# Edits to a minibinder against ribonuclease VapC

The target is ribonuclease VapC from the Terrabacteria group.

Target sequence: MAILEAIAGTRIYLDTNIFIYAIEGYAQFETELNELFEAFDRGNLQAITSELTLAEVLVKPLIDNNAKVCLAYENAIQSSQVIEVVPINRTILRESARLRSTTNIRLPDAIHAAKAILNGCKTFLTNDKRLEALSGIDVVVLSNFFSP

Starting binder sequence: QTYANYFRRLLMLLGGNPNEETMEILADLKEEMLDRIEREREEAEDDDDDEEEFDEEERELRRLYERFEARFQ

A model of the two together, with the target as the first chain:
């Protein structure tokens, strides 16, 4: 099944790993990523993510002293016509706590999920199968489209 | 066409709010991809089909950047 067929709604939340794969060019998912980002470019889908995503993607290139990759992430994770980057606020933090009270997910994942739900996203795109336990949003796991 | 599709995605991600810094990053990435294509060309066997595929990919990368650069103005 093509990834676009699994997408519900037009507002799609992207977690941190999706940006890492998209920017650094993880060959395994290039077909799926190209289809998704073409849909974003055409305006058929809108990507949503979090200011938290920036904090998460910068760790590795900061460790590696890779200023160009840091700069690429800084520029990619800004609100634009294609991507909406949502700030963290107290409402999101409360919802993340509620999600953690009913699931066994880690705090960063709960913040991402809370932002997705509270911003009207029908699809949460991730590569973490553990997030399939979330309710209130359709979780799409990128590796499910990659056949062994 | 792998590099062309990848560069198209980078243009979308990095070029949504273009400024001088963004243009410098995209120019550098274009040149890096052209260098990778050239290294792959040097490693490939010489035949006309391979050469045309490399030529087409380089042409598409340059075209994508030029179209984007023109819109930045």
């Amino acid at each position: 099944m093509a990834i676009l067929e699994a997408i519900a709604g037009t507002r799609i939340y992207l977690d941190t790993n999706i940006f890492i794969y998209a920017i650094e060019g993880y060959a395994q998912f290039e077909t799926e990523l190209n289809e998704l980002f073409e849909a974003f470019d055409r305006g058929n889908l809108q990507a949503i993510t979090s200011e938290l995503t920036l904090a998460e993607v910068l760790v590795k290139p900061l460790i590696d002293n890779n200023a160009k990759v840091c700069l690429a992430y800084e520029n990619a994770i800004q609100s634009s016509q294609v991507i909406e980057v949502v700030p963290i606020n107290r409402t999101i933090l409360r919802e993340s706590a509620r999600l953690r009270s009913t699931t066994n997910i880690r705090l960063p994942d709960a913040i991402h999920a809370a932002k997705a739900i509270l911003n009207g996203c029908k699809t949460f795109l991730t590569n973490d199968k553990r997030l399939e336990a979330l309710s209130g949003i359709d979780v799409v796991v990128l590796s499910n489209f990659f056949s062994p | 066409q792998t590099y062309a599709n990848y560069f198209r995605r980078l243009l979308m991600l990095l070029g949504g709010n273009p400024n001088e810094e963004t243009m410098e990053i995209l120019a550098d990435l274009k040149e890096e991809m052209l260098d990778r294509i050239e290294r792959e060309r040097e490693e490939a066997e010489d035949d006309d089909d391979d050469e045309e595929e490399f030529d087409e990919e380089e042409r598409e990368l340059r075209r994508l950047y030029e179209r984007f650069e023109a819109r930045f103005q």

All structures here are computed, and every effect on binding is inferred from those models rather than measured.

Trial 1. The edit is isoleucine 25 to leucine, in the binder's second helix, where Ile25 rests against the target's Leu71. Predicted affinity increases, and the variant becomes the running best. Leu25 keeps that contact and also reaches the target's Lys68 and Ala72. Leucine branches farther from the backbone, which probably lets it cover more of this target helix.

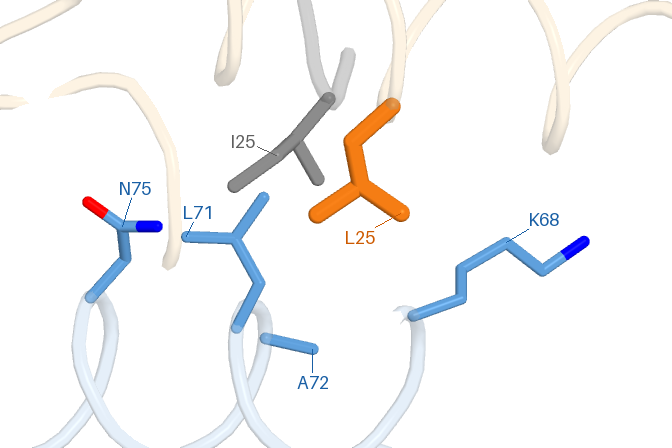
Isoleucine 25 to leucine, with the old side chain gray, the new one orange, and target residues Lys68, Leu71, Ala72 and Asn75 blue. Here and below, any dashes link polar atoms that lie close in one sampled model; some don't hold up in repeat predictions, and the text doesn't count them.

Trial 2. Glycine 16 to proline changes a binder loop residue that has no steady contact with the target. The variant comes out far behind in the prediction, and no reliable binding pose emerges. Contacts do not explain this, but proline may forbid a backbone turn that glycine allows between the helices.

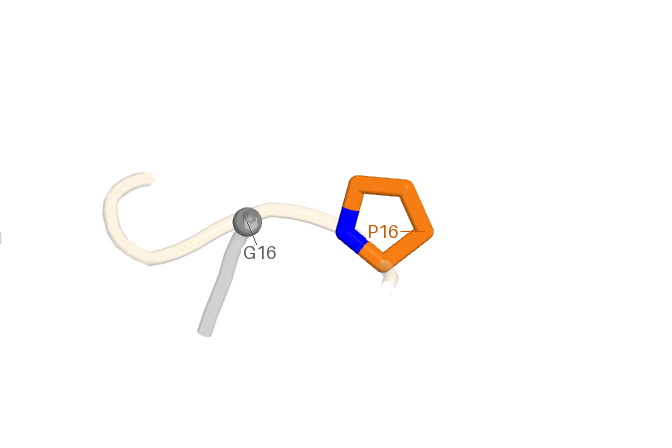
Glycine 16 to proline, overlaid on the earlier design's pose, with no target residue near enough to draw.

Trial 3. The edit is arginine 9 to lysine, in the binder's first helix. Arg9 lies against the target's Ala22, Leu33 and Phe37, forms a salt bridge with Glu30, and hydrogen-bonds to Asn34 and the Ala22 backbone. The variant is a poorer predicted binder, and its placement is uncertain. Lysine keeps the charge but probably cannot span the partners that arginine's broad guanidinium group reaches.

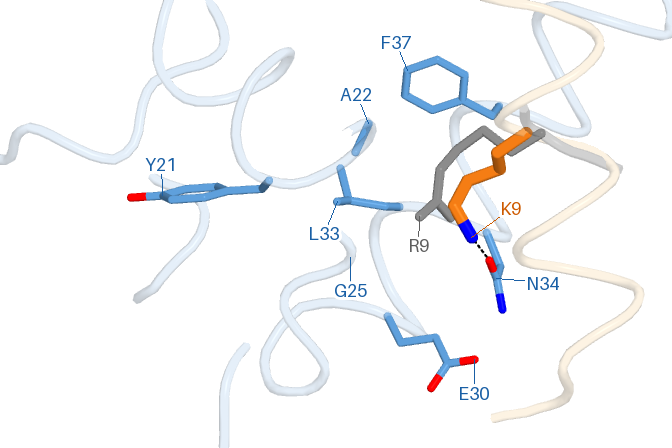
Arginine 9 to lysine, near target residues Ala22, Glu30, Leu33, Asn34 and Phe37.

Trial 4. Leucine 10 to tyrosine alters a first-helix residue that touches the target's Ile23. Predicted affinity decreases sharply. The model cannot place this binder with confidence, perhaps because a large ring with a hydroxyl does not fit the nonpolar space leucine fills.

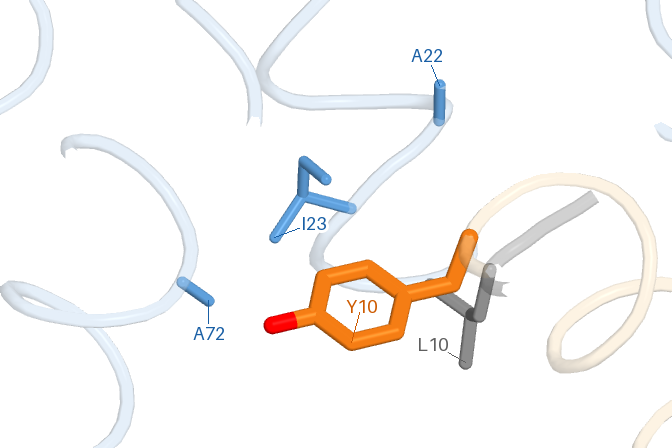
Leucine 10 to tyrosine, beside target residues Ala22, Ile23 and Ala72.

Trial 5. The edit is leucine 14 to aspartate, also in the first helix, where Leu14 covers the target's Ala72 and Ala76. This is a much poorer predicted binder, with no dependable pose. The likely cost is setting a negative charge against methyl groups that cannot replace the water around it.

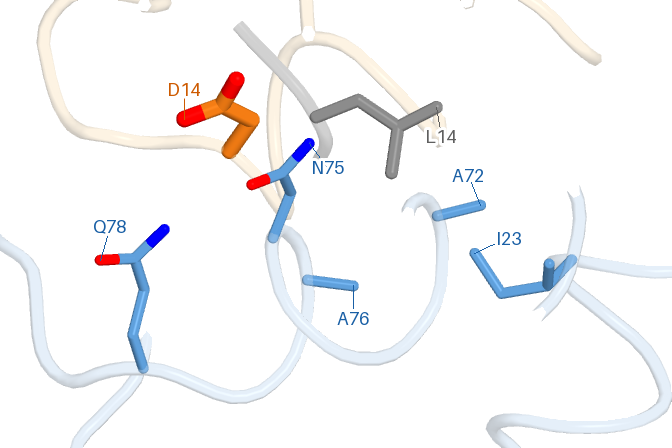
Leucine 14 to aspartate, near target residues Ile23, Ala72, Asn75 and Ala76.

Trial 6. Leucine 25 to histidine replaces the binder side chain lying across the target's Lys68, Leu71 and Ala72. The variant comes out behind in the prediction and has no well-defined position on the target. A flat, polar ring probably suits this largely hydrocarbon surface less well than leucine.

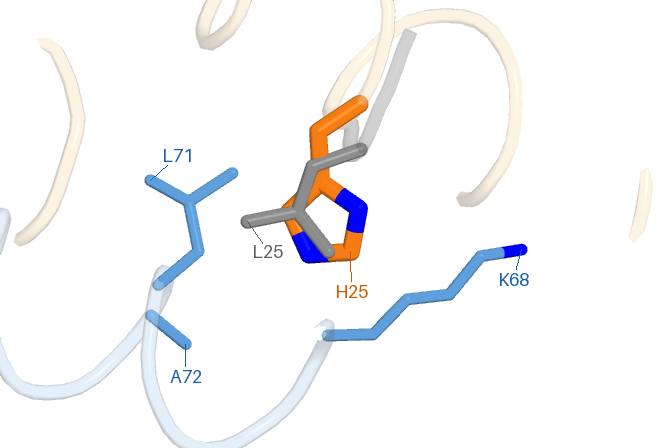
Leucine 25 to histidine, beside target residues Lys68, Leu71 and Ala72.

Trial 7. The edit is leucine 14 to isoleucine, at the binder's contact with the target's Ala72 and Ala76. Predicted affinity decreases, and the pose is too uncertain to read contacts from. Both side chains are nonpolar and equal in size, so the difference may lie in how their shapes fit this version of the interface.

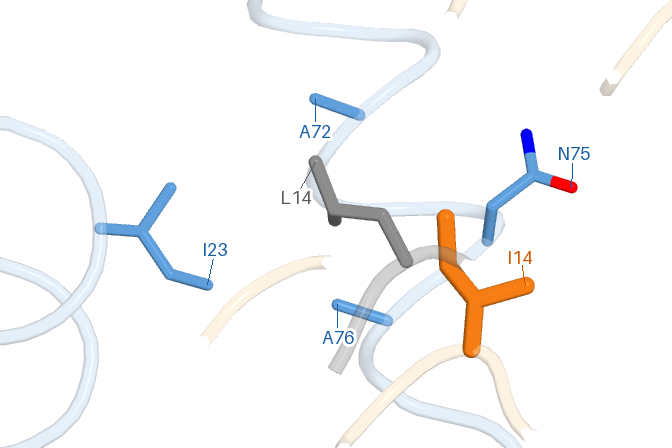
Leucine 14 to isoleucine, near target residues Ile23, Ala72, Asn75 and Ala76.

Trial 8. Tyrosine 6 to glutamine changes a first-helix residue that leans on the target's Ile23 and Gly25 and hydrogen-bonds to their backbone. The variant is a better predicted binder and becomes the running best. Gln6 bonds to the backbone of Ile23 and Glu24 and still touches Gly25. Elsewhere, binder Leu13 reaches target Ala76, and binder Leu29 and Glu32 meet target Lys68, while Arg9 loses its bond to Asn34 and Met12 leaves Val82. The slimmer side chain may let the whole binder settle differently.

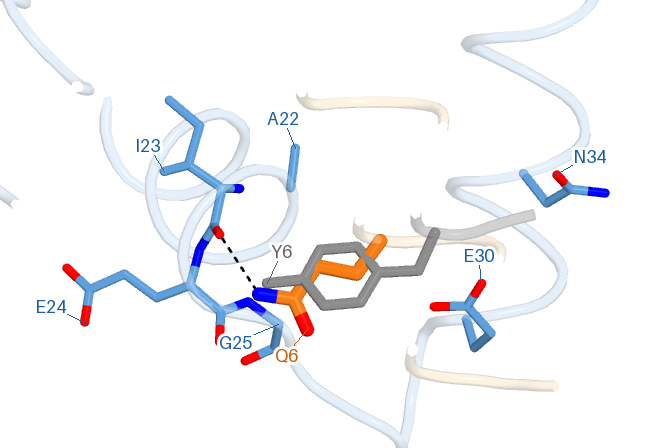
Tyrosine 6 to glutamine, near target residues Ile23, Glu24 and Gly25.

Trial 9. Arginine 9 to lysine is tried on the new running best, where Arg9 bonds to the target's Ala22 backbone, pairs with Glu30 and lies along Leu33 and Phe37. It comes out behind in the prediction. Lys9 retains Leu33 and Phe37 and bonds to Asn34, but loses Ala22 and the salt bridge. Binder Gln6 picks up the Ala22 backbone and binder Thr22 bonds to target Asn75, apparently without making up the loss.

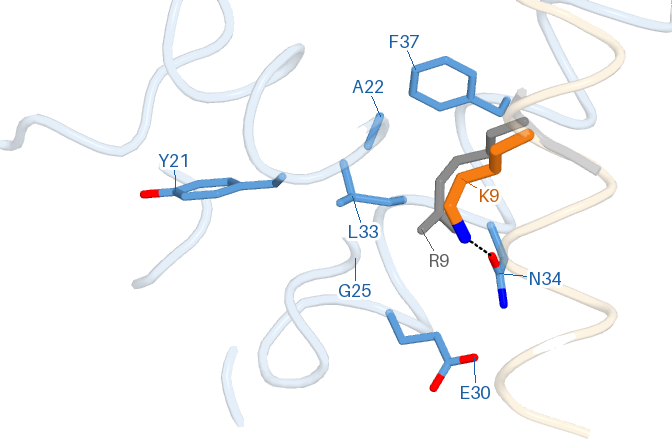
Arginine 9 to lysine, among target residues Ala22, Glu30, Leu33, Asn34 and Phe37.

Trial 10. The edit is glutamate 32 to lysine, in the second helix, where Glu32 forms a salt bridge with the target's Lys68. Predicted affinity decreases greatly. Lys32 makes no lasting target contact, and binder Leu29 also leaves Lys68. Repulsion between the positive charges is the likely cause.

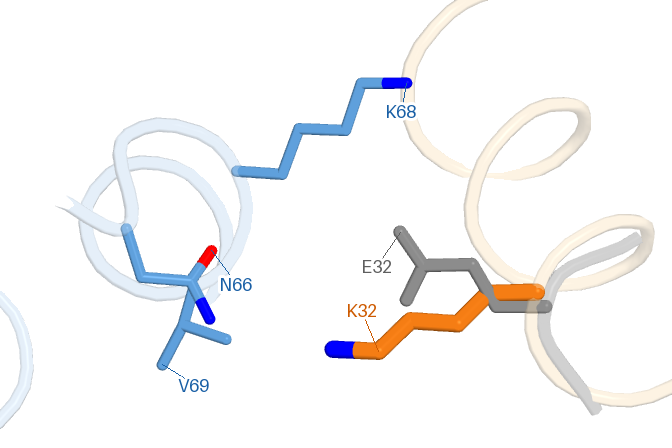
Glutamate 32 to lysine, near target residues Asn66, Lys68 and Val69.

Trial 11. Glutamate 32 to glutamine puts a neutral side chain of similar shape in place of the partner of the target's Lys68. The variant is a poorer predicted binder, though less so than with lysine. Gln32 only grazes Lys68, and binder Leu29 again loses contact. The order of glutamate, glutamine and lysine suggests that the negative charge itself matters.

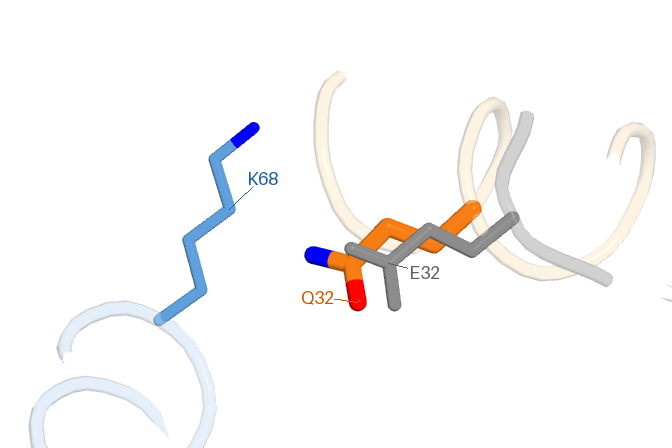
Glutamate 32 to glutamine, beside the target's Lys68.

Trial 12. The edit is methionine 12 to isoleucine, in the first helix, where Met12 touches the target's Phe37 and Asp41. The variant comes out ahead in the prediction and is the new running best. Ile12 keeps those contacts and adds Val82. Binder Leu13 gains target Phe19 and Arg9 regains Asn34, although Gln6 loses its backbone bonds and Leu14 leaves Ala72. A compact, branched side chain may fit between Phe37 and Val82 more snugly than flexible methionine.

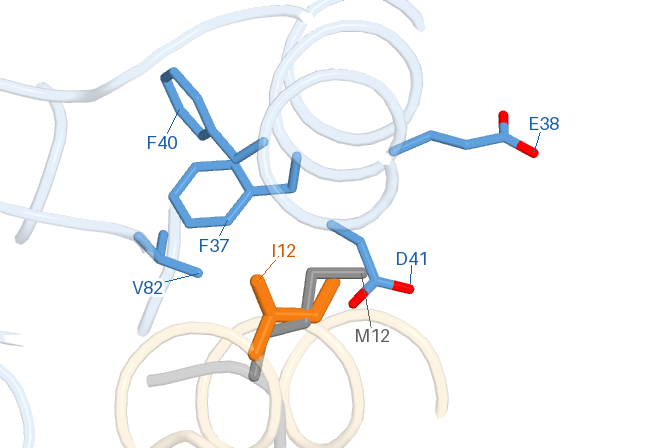
Methionine 12 to isoleucine, near target residues Phe37, Asp41 and Val82.

Trial 13. Arginine 9 to serine shortens the binder side chain that engages the target's Ala22, Glu30, Leu33, Asn34 and Phe37. The result is a far poorer predicted binder. Ser9 keeps only the Asn34 bond and the Phe37 contact, and binder Leu13 slips off Phe19 and Ala76. Serine seems too short to fill the site, and it has no charge to offer Glu30.

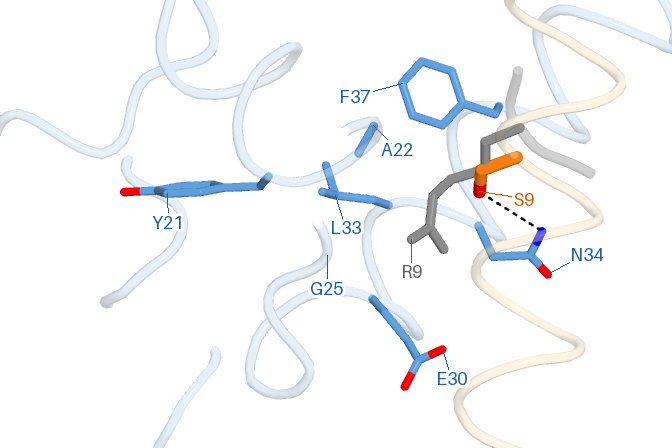
Arginine 9 to serine, among target residues Ala22, Glu30, Leu33, Asn34 and Phe37.

Trial 14. Two edits come together, leucine 14 to isoleucine and glutamate 21 to glutamine. Leu14 now touches the target's Asn75, while Glu21, in the second helix, only brushes Leu71. Predicted affinity increases, and both edits enter the running best. Ile14 stays against Asn75, Gln21 has no steady target contact, and binder Thr22 nestles against Asn75. Neither edit can take the credit alone. Isoleucine fell behind in trial 7, so the difference may come from Gln21 or from the changed surroundings of position 14.

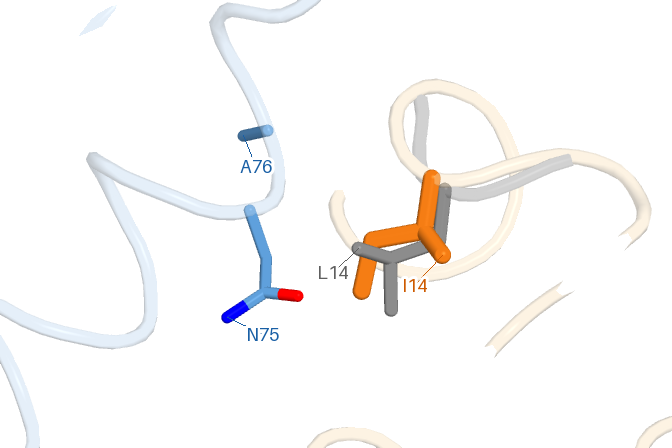
Leucine 14 to isoleucine, beside target residues Asn75 and Ala76.

Trial 15. The edit is isoleucine 14 to tryptophan, at the binder's contact with the target's Asn75. The variant comes out behind in the prediction. Trp14 spreads over Ala72, Asn75 and Ala76 and bonds to the Ala72 backbone, but binder Thr22 loses both its hydrogen bond and its packing with Asn75. The bulky ring may make its own contacts at its neighbor's expense.

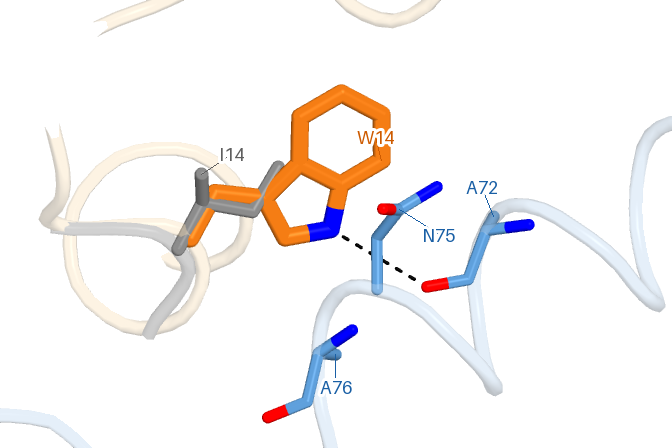
Isoleucine 14 to tryptophan, near target residues Ala72, Asn75 and Ala76.

Trial 16. Arginine 9 to isoleucine swaps in a nonpolar side chain where Arg9 bonds to the target's Ala22, Glu30 and Asn34 and lies along Leu33 and Phe37. Predicted affinity decreases. Ile9 sits against Leu33, Asn34 and Phe37 but makes none of the polar bonds. The loss is smaller than with serine, suggesting that both arginine's hydrocarbon stem and its charged tip contribute.

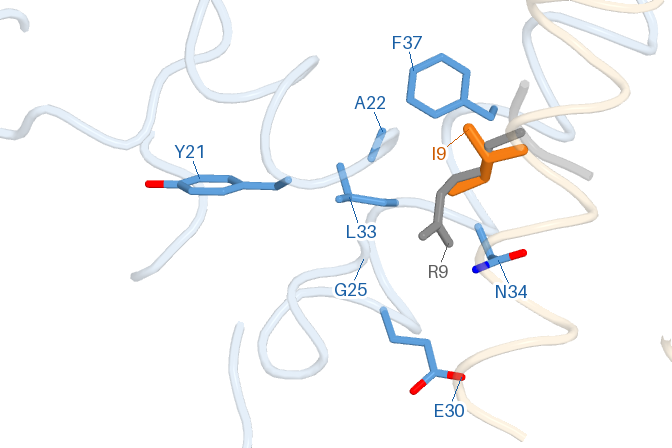
Arginine 9 to isoleucine, among target residues Ala22, Glu30, Leu33, Asn34 and Phe37.

The overall best is the design from trial 14, which carries Gln6, Ile12, Ile14, Gln21 and Leu25. It is a far better predicted binder than the start, and its interface is modelled with confidence.

Final binder sequence: QTYANQFRRLLILIGGNPNEQTMELLADLKEEMLDRIEREREEAEDDDDDEEEFDEEERELRRLYERFEARFQ

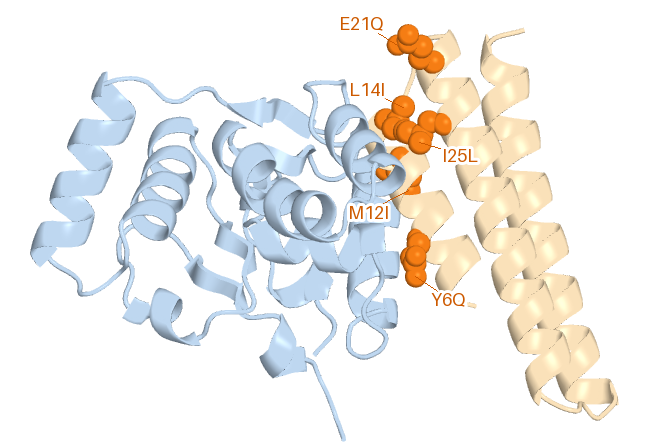
The whole final complex, with the target pale blue, the binder pale orange, and side chains that differ from the start as orange spheres.

Against this target, the predictions favor a first helix with arginine at position 9, its stem along the target's Leu33 and Phe37 and its tip bonding to Glu30, Asn34 and the Ala22 backbone. They favor aliphatic side chains around it: leucine at 10, and isoleucine at 12 against the target's Phe37 and Val82. Binder Leu13, never varied, sits among the target's Phe19, Ile23, Phe37, Ala76 and Ile83. Glutamine is preferred to tyrosine at 6, beside the target's Glu24 and Gly25. Position 14 suits leucine or isoleucine, depending on context, with room left for binder Thr22 to meet the target's Asn75.

On the second helix, the predictions favor leucine at 25 against the target's Lys68 and Leu71, and a negative charge at 32 to pair with Lys68. They disfavor lysine, serine or isoleucine at 9, tyrosine at 10, aspartate or tryptophan at 14, proline in place of Gly16, histidine at 25, and a neutral or, especially, positive side chain at 32.